The starting design is a helical minibinder of 90 residues: MIKITKEEEEKTKEIVKEAKKLTDFIYELPNPSLEQKKAAVKDLEGAIKDLEEVLEYPNLEEETQYEGAINLAEAKRLKRKLEKEIKEAQ

Its target is a protein adenylyltransferase, or possibly one domain of it: MTERDEVLLVLKREVIGVKDRFGVKRIGLFGSVVRNEANHTSDLDILIEFDPATVSYQKYLDLEKFLQSLFTRPVEIVTTDGVSSYILPAISREVIWI

Predicted starting complex, target first:
């Protein structure tokens, strides 16, 4: 089982709770782990689309803490409304939505 | 009870917007040179410092806090990417 597969299993287990607790419409995995180029110290790149009707600063902070608690390596959150439109297409081509 | 002024709130909104503009501008650079990357890191350091300071203000509008937080995260992400590229080029 690859590191990607292990991360996906964890995220799939948690996805319903993440959507409900933090107002998340979609959660996806991208970056070196998706490309199977990661080692055990590589950051986990997670793409988040918040529901714009309920998004808040506190939910963003709480989500970051929660996702970090799931993994021993650094988790990096990228949001669909914060990411540059110049790089979003590249992320979109490789993202695995949970 | 909390004493954020109108001027402080407007300054905060400006800093949040400028951080987004800076990050977008840097991503737009076609094949930046090593010196352009170093300059971008310095610019991002300034934007990050300004954002971290203003996000400590009490009673910021919720939308401003959220926008500031995601722009700060993106600036930090880009800075780390550039620092890695600079290190690998040296």
């Amino acid at each position: 089982m690859t590191e990607r597969d292990e991360v996906l299993l964890v995220l799939k287990r948690e996805v319903i709770g993440v959507k409900d607790r933090f107002g998340v419409k979609r959660i996806g995995l991208f970056g070196s782990v998706v490309r199977n180029e990661a080692n055990h110290t590589s950051d986990l790149d997670i793409l988040i689309e918040f529901d714009p009707a309920t998004v808040s600063y506190q939910k963003y902070l709480d989500l970051e803490k929660f996702l970090q608690s799931l993994f021993t390596r650094p988790v990096e959150i990228v949001t669909t409304d914060g990411v540059s439109s110049y790089i979003l297409p590249a992320i979109s081509r490789e993202v695995i939505w949970i | 009870m909390i004493k954020i002024t109108k001027e402080e709130e407007e300054k905060t909104k400006e800093i949040v917007k400028e951080a987004k503009k800076l990050t977008d501008f840097i991503y737009e650079l076609p094949n930046p040179s090593l010196e352009q990357k170093k300059a971008a890191v310095k610019d991002l350091e300034g934007a990050i410092k300004d954002l971290e300071e203003v996000l400590e203000y009490p009673n910021l509008e919720e939308e401003t806090q959220y926008e500031g937080a995601i722009n700060l995260a993106e600036a930090k992400r880009l800075k780390r990417k550039l620092e890695k590229e600079i290190k690998e080029a040296q």

The binder rests mainly on its third helix. There, Tyr66 lies against the target's Phe50, Val55, Tyr57 and Tyr60 and hydrogen-bonds to its Asp81, while the binder's Arg77 and Arg80 form salt bridges with target Glu76. The first helix touches the target between Gly82 and Ile87. All structures and binding effects described here are computed, not measured.

Is this binder improved by leucine in place of Glu28? It appears not; predicted binding worsens. Glu28, on the first helix, rests against the target's Tyr86, whereas the leucine design cannot be placed reliably on the target. Leucine often suits an aromatic neighbour, but this spot may need a polar side chain. The starting design remains the current lead.

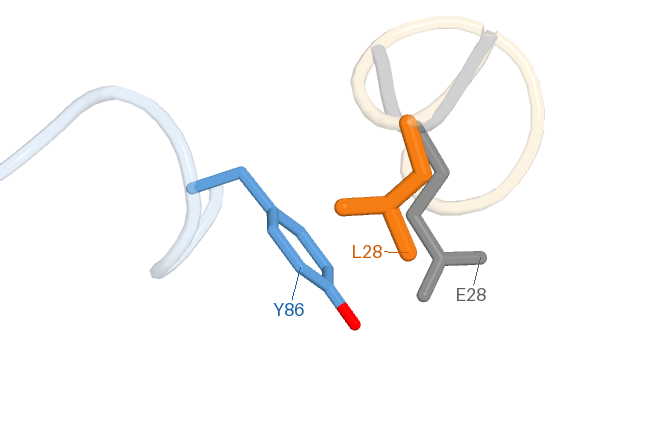
Leucine (orange) in place of Glu28 (gray) is laid onto the earlier pose, with the target's Tyr86 in blue. These views use one predicted model apiece and draw its polar contacts as dashes; some don't hold up in repeat predictions, and the text doesn't count them.

I only have budget for designs predicted to bind better. Does isoleucine in place of Gln65 qualify? It doesn't; predicted binding goes down. Gln65, on the third helix, leans on the target's Tyr57, and with isoleucine no convincing complex emerges. A side chain that branches near the backbone may fit less easily than flexible glutamine.

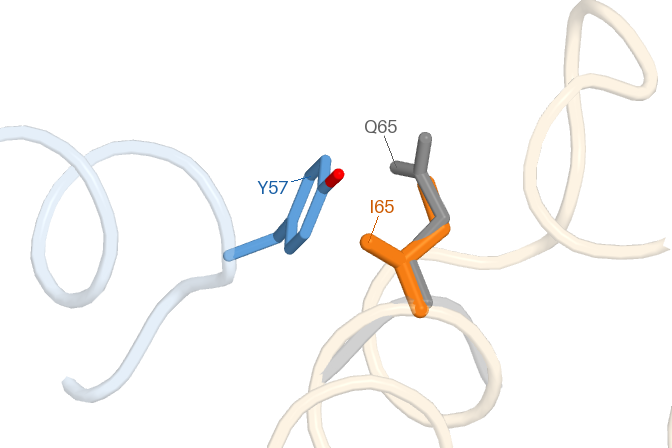
Isoleucine in place of Gln65 is overlaid on the earlier pose beside target Tyr57.

Does isoleucine in place of Asp24 leave affinity intact? No, predicted affinity drops. Asp24, on the first helix, only grazes the target's Ser84, yet the mutation leaves the binder's position uncertain. So faint a contact does not explain the loss.

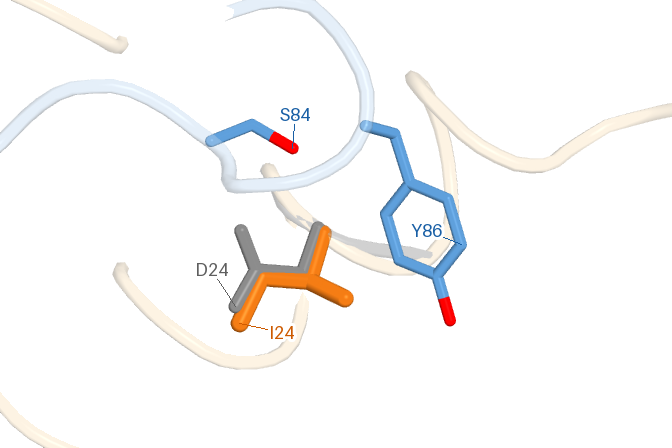
Isoleucine in place of Asp24 is set on the earlier pose, with target Ser84 and Tyr86.

Should I expect glutamine in place of Glu62 to leave binding intact, or change it? Expect it to stay about the same. Early in the third helix, Glu62 touches the target's Ser56 and hydrogen-bonds to the backbone of its Tyr57. Glutamine keeps the first contact and bonds to the backbone of target Val55 instead, apparently an even trade. The mutation is not carried forward.

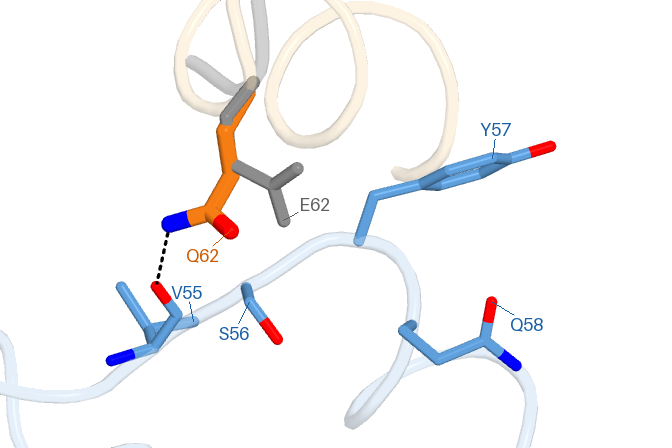
Glutamine in place of Glu62 appears with target Val55, Ser56, Tyr57 and Gln58.

Which better describes the design with phenylalanine in place of Tyr66: a stronger binder than the current lead, or a weaker one? A weaker one, by prediction. Tyrosine sets its ring among the target's hydrophobic residues and hydrogen-bonds to its Asp81. Phenylalanine lacks only the hydroxyl, yet yields no dependable pose, which suggests that the bond matters.

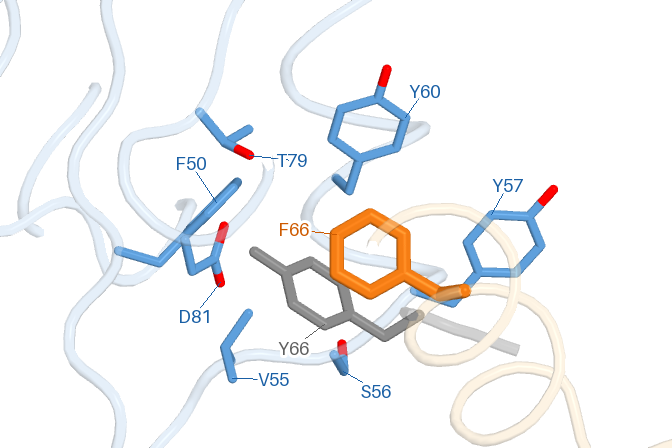
Phenylalanine in place of Tyr66 appears with target Phe50, Val55, Tyr57, Tyr60 and Asp81.

Is the binder improved by arginine in place of Lys20? It appears so; predicted binding strengthens. From the first helix, lysine hydrogen-bonds to the backbone of target Gly82. Arginine bonds to that of neighbouring Asp81, and the binder's Glu74 gains contact with target Val83. Arginine's longer reach and broader set of hydrogen-bond donors may suit this loop's carbonyls. This design becomes the current lead.

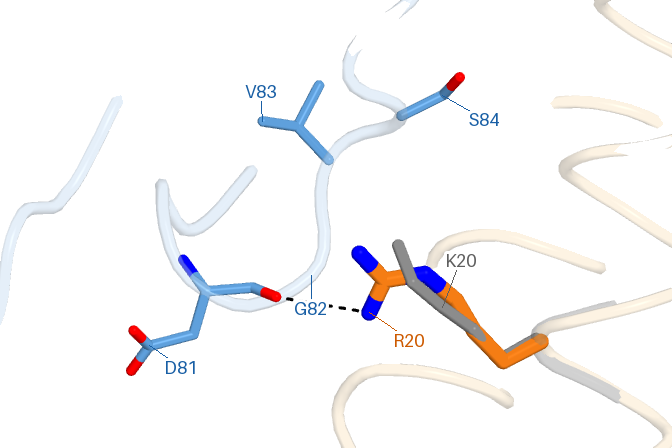
Arginine in place of Lys20 is shown with target Asp81, Gly82, Val83 and Ser84.

If my budget covers only improvements, does glutamine in place of Glu52 qualify? It qualifies; computed binding goes up. Neither residue, on the second helix, keeps a lasting contact with the target, so the contacts offer no explanation. Removing a negative charge may act indirectly. The current lead now carries Arg20 and Gln52.

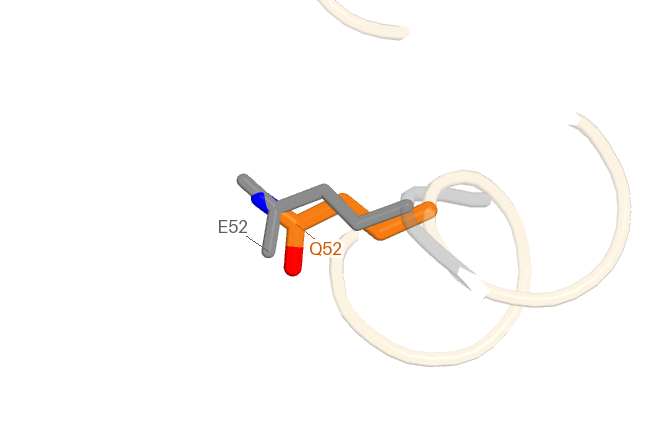
Glutamine in place of Glu52 is shown with no target residue near enough to draw.

Does putting lysine back in place of Arg20 leave affinity intact? No, predicted affinity drops sharply. Arginine bonds to the backbone of target Asp81 and lies against Gly82 beside it, while the lysine design has no trustworthy placement. This supports the preference for arginine, though it is unclear why lysine allows a defined pose in the starting design but not alongside Gln52.

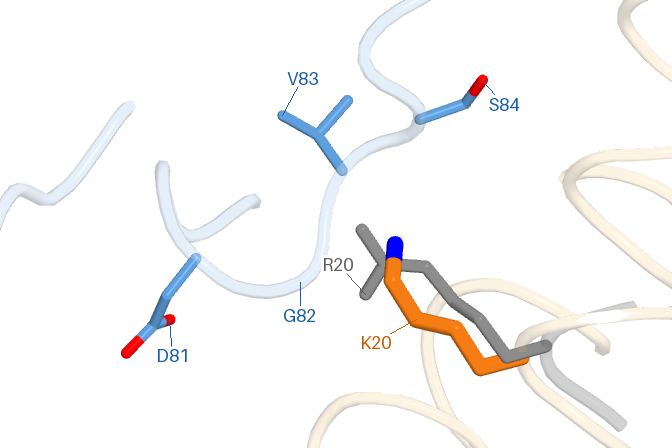
Lysine in place of Arg20 is shown with the target loop from Asp81 to Ser84.

Should I expect methionine in place of Glu62 to preserve binding, or change it? Expect a large change for the worse. In the current lead, Glu62 touches target Ser56 and Tyr57 and bonds to the latter's backbone. With methionine, the complex is poorly defined. Since glutamine is tolerated in the starting design, hydrogen bonding probably matters more here than charge.

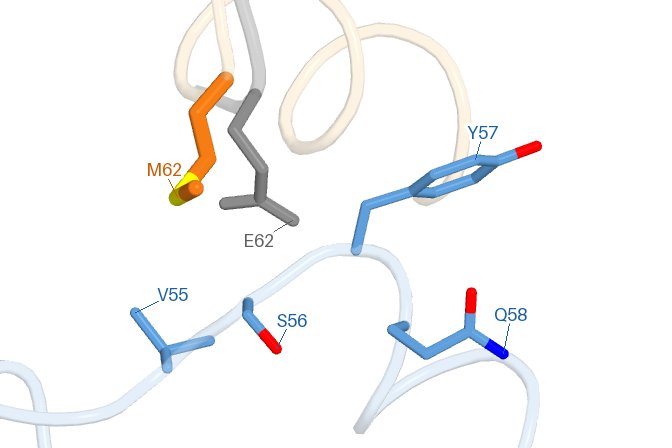
Methionine in place of Glu62 is laid onto the earlier pose, with target Val55 through Gln58.

With asparagine in place of Gln65, is the binder stronger or weaker than the current lead? Far weaker, as modelled. Glutamine reaches the target's Tyr57, but the asparagine design finds no reliable pose. Asparagine has the same amide on a shorter chain, so this result and the isoleucine one both point to a need for reach and flexibility.

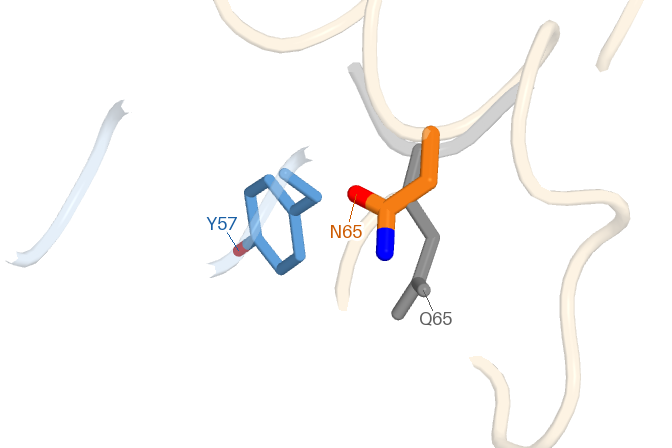
Asparagine in place of Gln65 is overlaid on the earlier pose beside target Tyr57.

Is the binder improved by arginine in place of Tyr66? It appears not; predicted binding worsens greatly. Tyrosine's ring contacts and bond to target Asp81 give way to an uncertain complex. Arginine could in principle pair with that aspartate, but its charge probably suits the surrounding hydrophobic patch poorly.

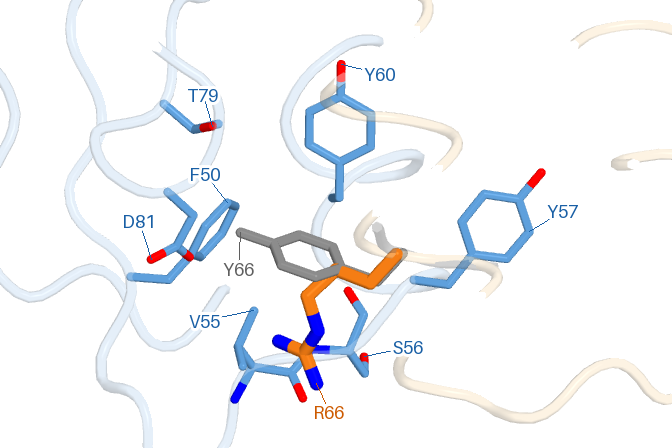
Arginine in place of Tyr66 is set on the earlier pose, with target Phe50, Tyr57, Tyr60 and Asp81.

I can fund only predicted gains. Does leucine in place of Tyr66 qualify? It doesn't; computed binding falls steeply. No credible pose remains. Leucine is hydrophobic, but has neither the broad ring that meets target Phe50 and Tyr60 nor a hydroxyl for target Asp81. The three replacements together suggest that this site needs both.

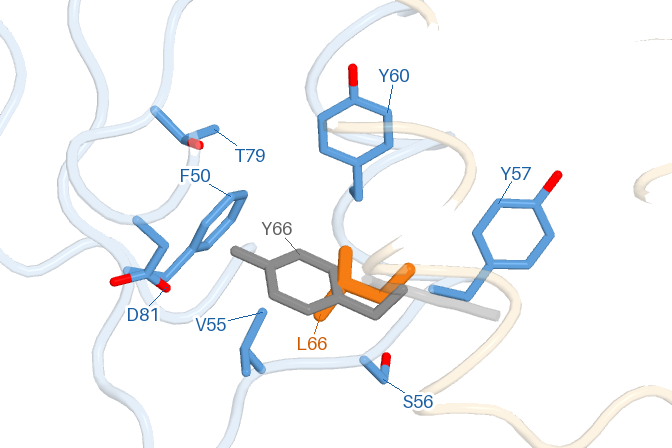
Leucine in place of Tyr66 appears with target Phe50, Val55, Tyr57, Tyr60 and Asp81.

Does asparagine in place of Arg20 leave affinity intact? No, modelled affinity is much lower. Arginine holds the target loop at Asp81 and Gly82, whereas this design cannot be positioned with confidence. Asparagine can donate hydrogen bonds, but it is uncharged and probably too short to span the gap.

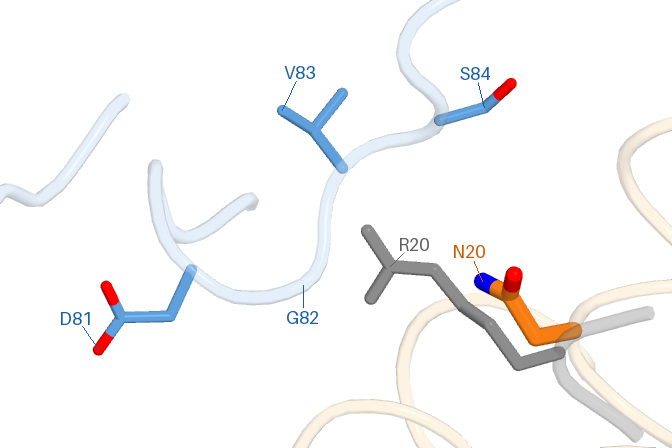
Asparagine in place of Arg20 is shown with target Asp81, Gly82, Val83 and Ser84.

Should I expect isoleucine in place of Ala69 to leave binding intact, or change it? Expect a large change for the better. On the third helix, alanine touches target Tyr57 and Tyr60. Isoleucine also reaches target Val55 and Ser56, plausibly filling space that a methyl group leaves empty. The pose shifts, bringing the binder's Leu55 and Glu56 against target Tyr57, and the binder's Gln65 against target Ser56.

In exchange, the binder's Arg20 loses its bond to the target's Asp81 backbone, and the binder's Asp24 loses a hydrogen bond to target Ser84 and contact with target Tyr86. The new packing appears to outweigh these losses. Ile69 joins Arg20 and Gln52 in the current lead.

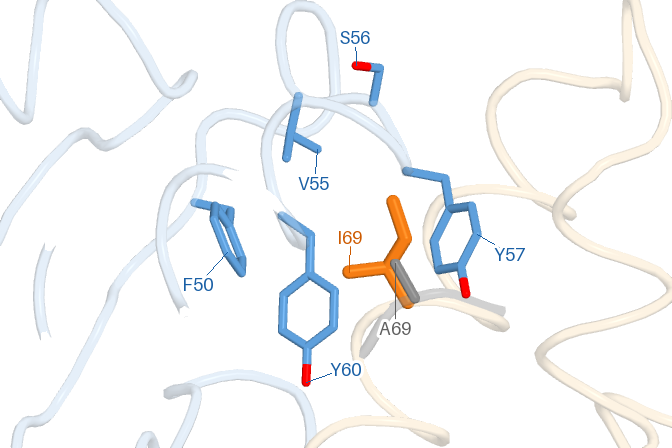
Isoleucine in place of Ala69 appears with target Phe50, Val55, Ser56, Tyr57 and Tyr60, the old binder laid onto the new pose.

Does methionine in place of Ala73 make a stronger binder than the current lead, or a weaker one? A weaker one, by prediction. This third-helix alanine touches target Tyr60, and methionine extends to the target's Phe50, Ile77 and Thr79 as well. The binder's Lys76 gains a hydrogen bond to that tyrosine, but its Leu72 loses contact with it. The extra bulk may disturb neighbouring packing, so touching more residues need not help.

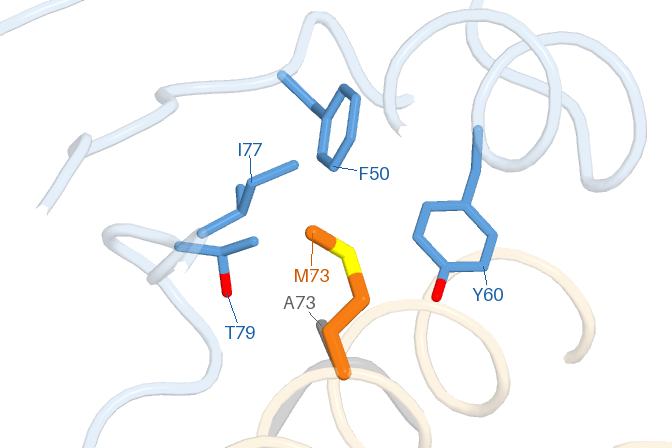
Methionine in place of Ala73 is shown with target Phe50, Tyr60, Ile77 and Thr79.

Is the binder improved by aspartate in place of Arg77? It appears not; predicted binding hardly changes. In the current lead, Arg77 rests on target Val78 without the salt bridge seen at the start. Aspartate keeps that contact but sits near the like charges of target Asp45 and Glu76. The contacts do not explain why this costs so little. Arg77 stays.

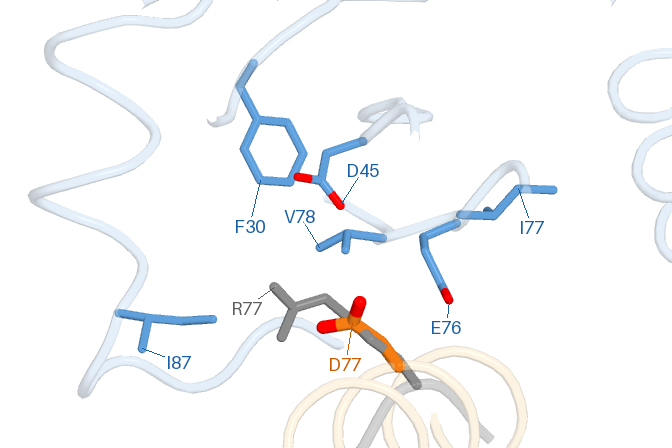
Aspartate in place of Arg77 appears with target residues including Asp45, Glu76 and Val78.

On a budget reserved for improvements, does alanine in place of Ile70 qualify? It doesn't; predicted binding goes down. Isoleucine, on the third helix, fits against the target's Thr79, Asp81 and Gly82, which alanine scarcely reaches. The binder's Arg20 regains its bond to the target's Asp81 backbone, and binder Glu62 touches target Pro52 and bonds to the adjacent Ala53 backbone. However, the binder's Tyr66 and Ile69 both lose target Val55, suggesting that gains at the edges cannot replace central packing.

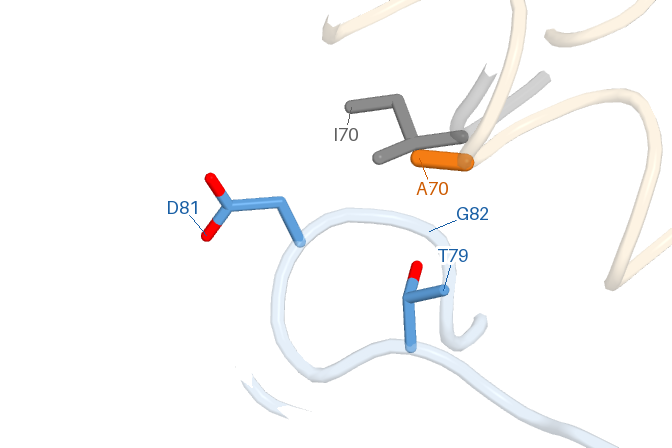
Alanine in place of Ile70 is shown with target Thr79, Asp81 and Gly82.

The best design overall carries Arg20, Gln52 and Ile69. It has a confidently modelled interface and is predicted to bind far better than the starting design.

Its sequence is: MIKITKEEEEKTKEIVKEARKLTDFIYELPNPSLEQKKAAVKDLEGAIKDLQEVLEYPNLEEETQYEGIINLAEAKRLKRKLEKEIKEAQ

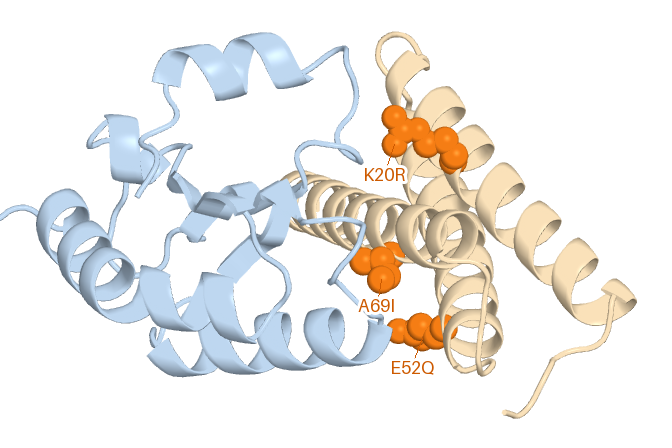
The final complex shows the target in pale blue, the binder in pale orange and the side chains that differ from the start as orange spheres.

For this target, the predictions favor a helix that covers the patch formed by Phe50, Val55, Tyr57 and Tyr60 and reaches the loop around Asp81. On the binder, that means tyrosine at 66 for its ring and hydroxyl, hydrophobic bulk such as isoleucine at 69 and 70, and a small residue at 73. Arginine is preferred at 20, where it bonds to the target's loop backbone. Glutamine is favored at 65 and, for unclear reasons, at 52. Position 62 accepts glutamate or glutamine, at least before the pose shifts.

At the rim, the binder's Lys76, Arg80 and Lys84 pair with the target's Glu64, Glu76 and Asp43, respectively, though no mutation tests them, and binder position 77 tolerates either charge. The predictions argue against replacing Tyr66, shortening the side chains at 20, 65 or 70, crowding position 73, or putting hydrophobic residues in place of the polar ones at 24, 28, 62 and 65.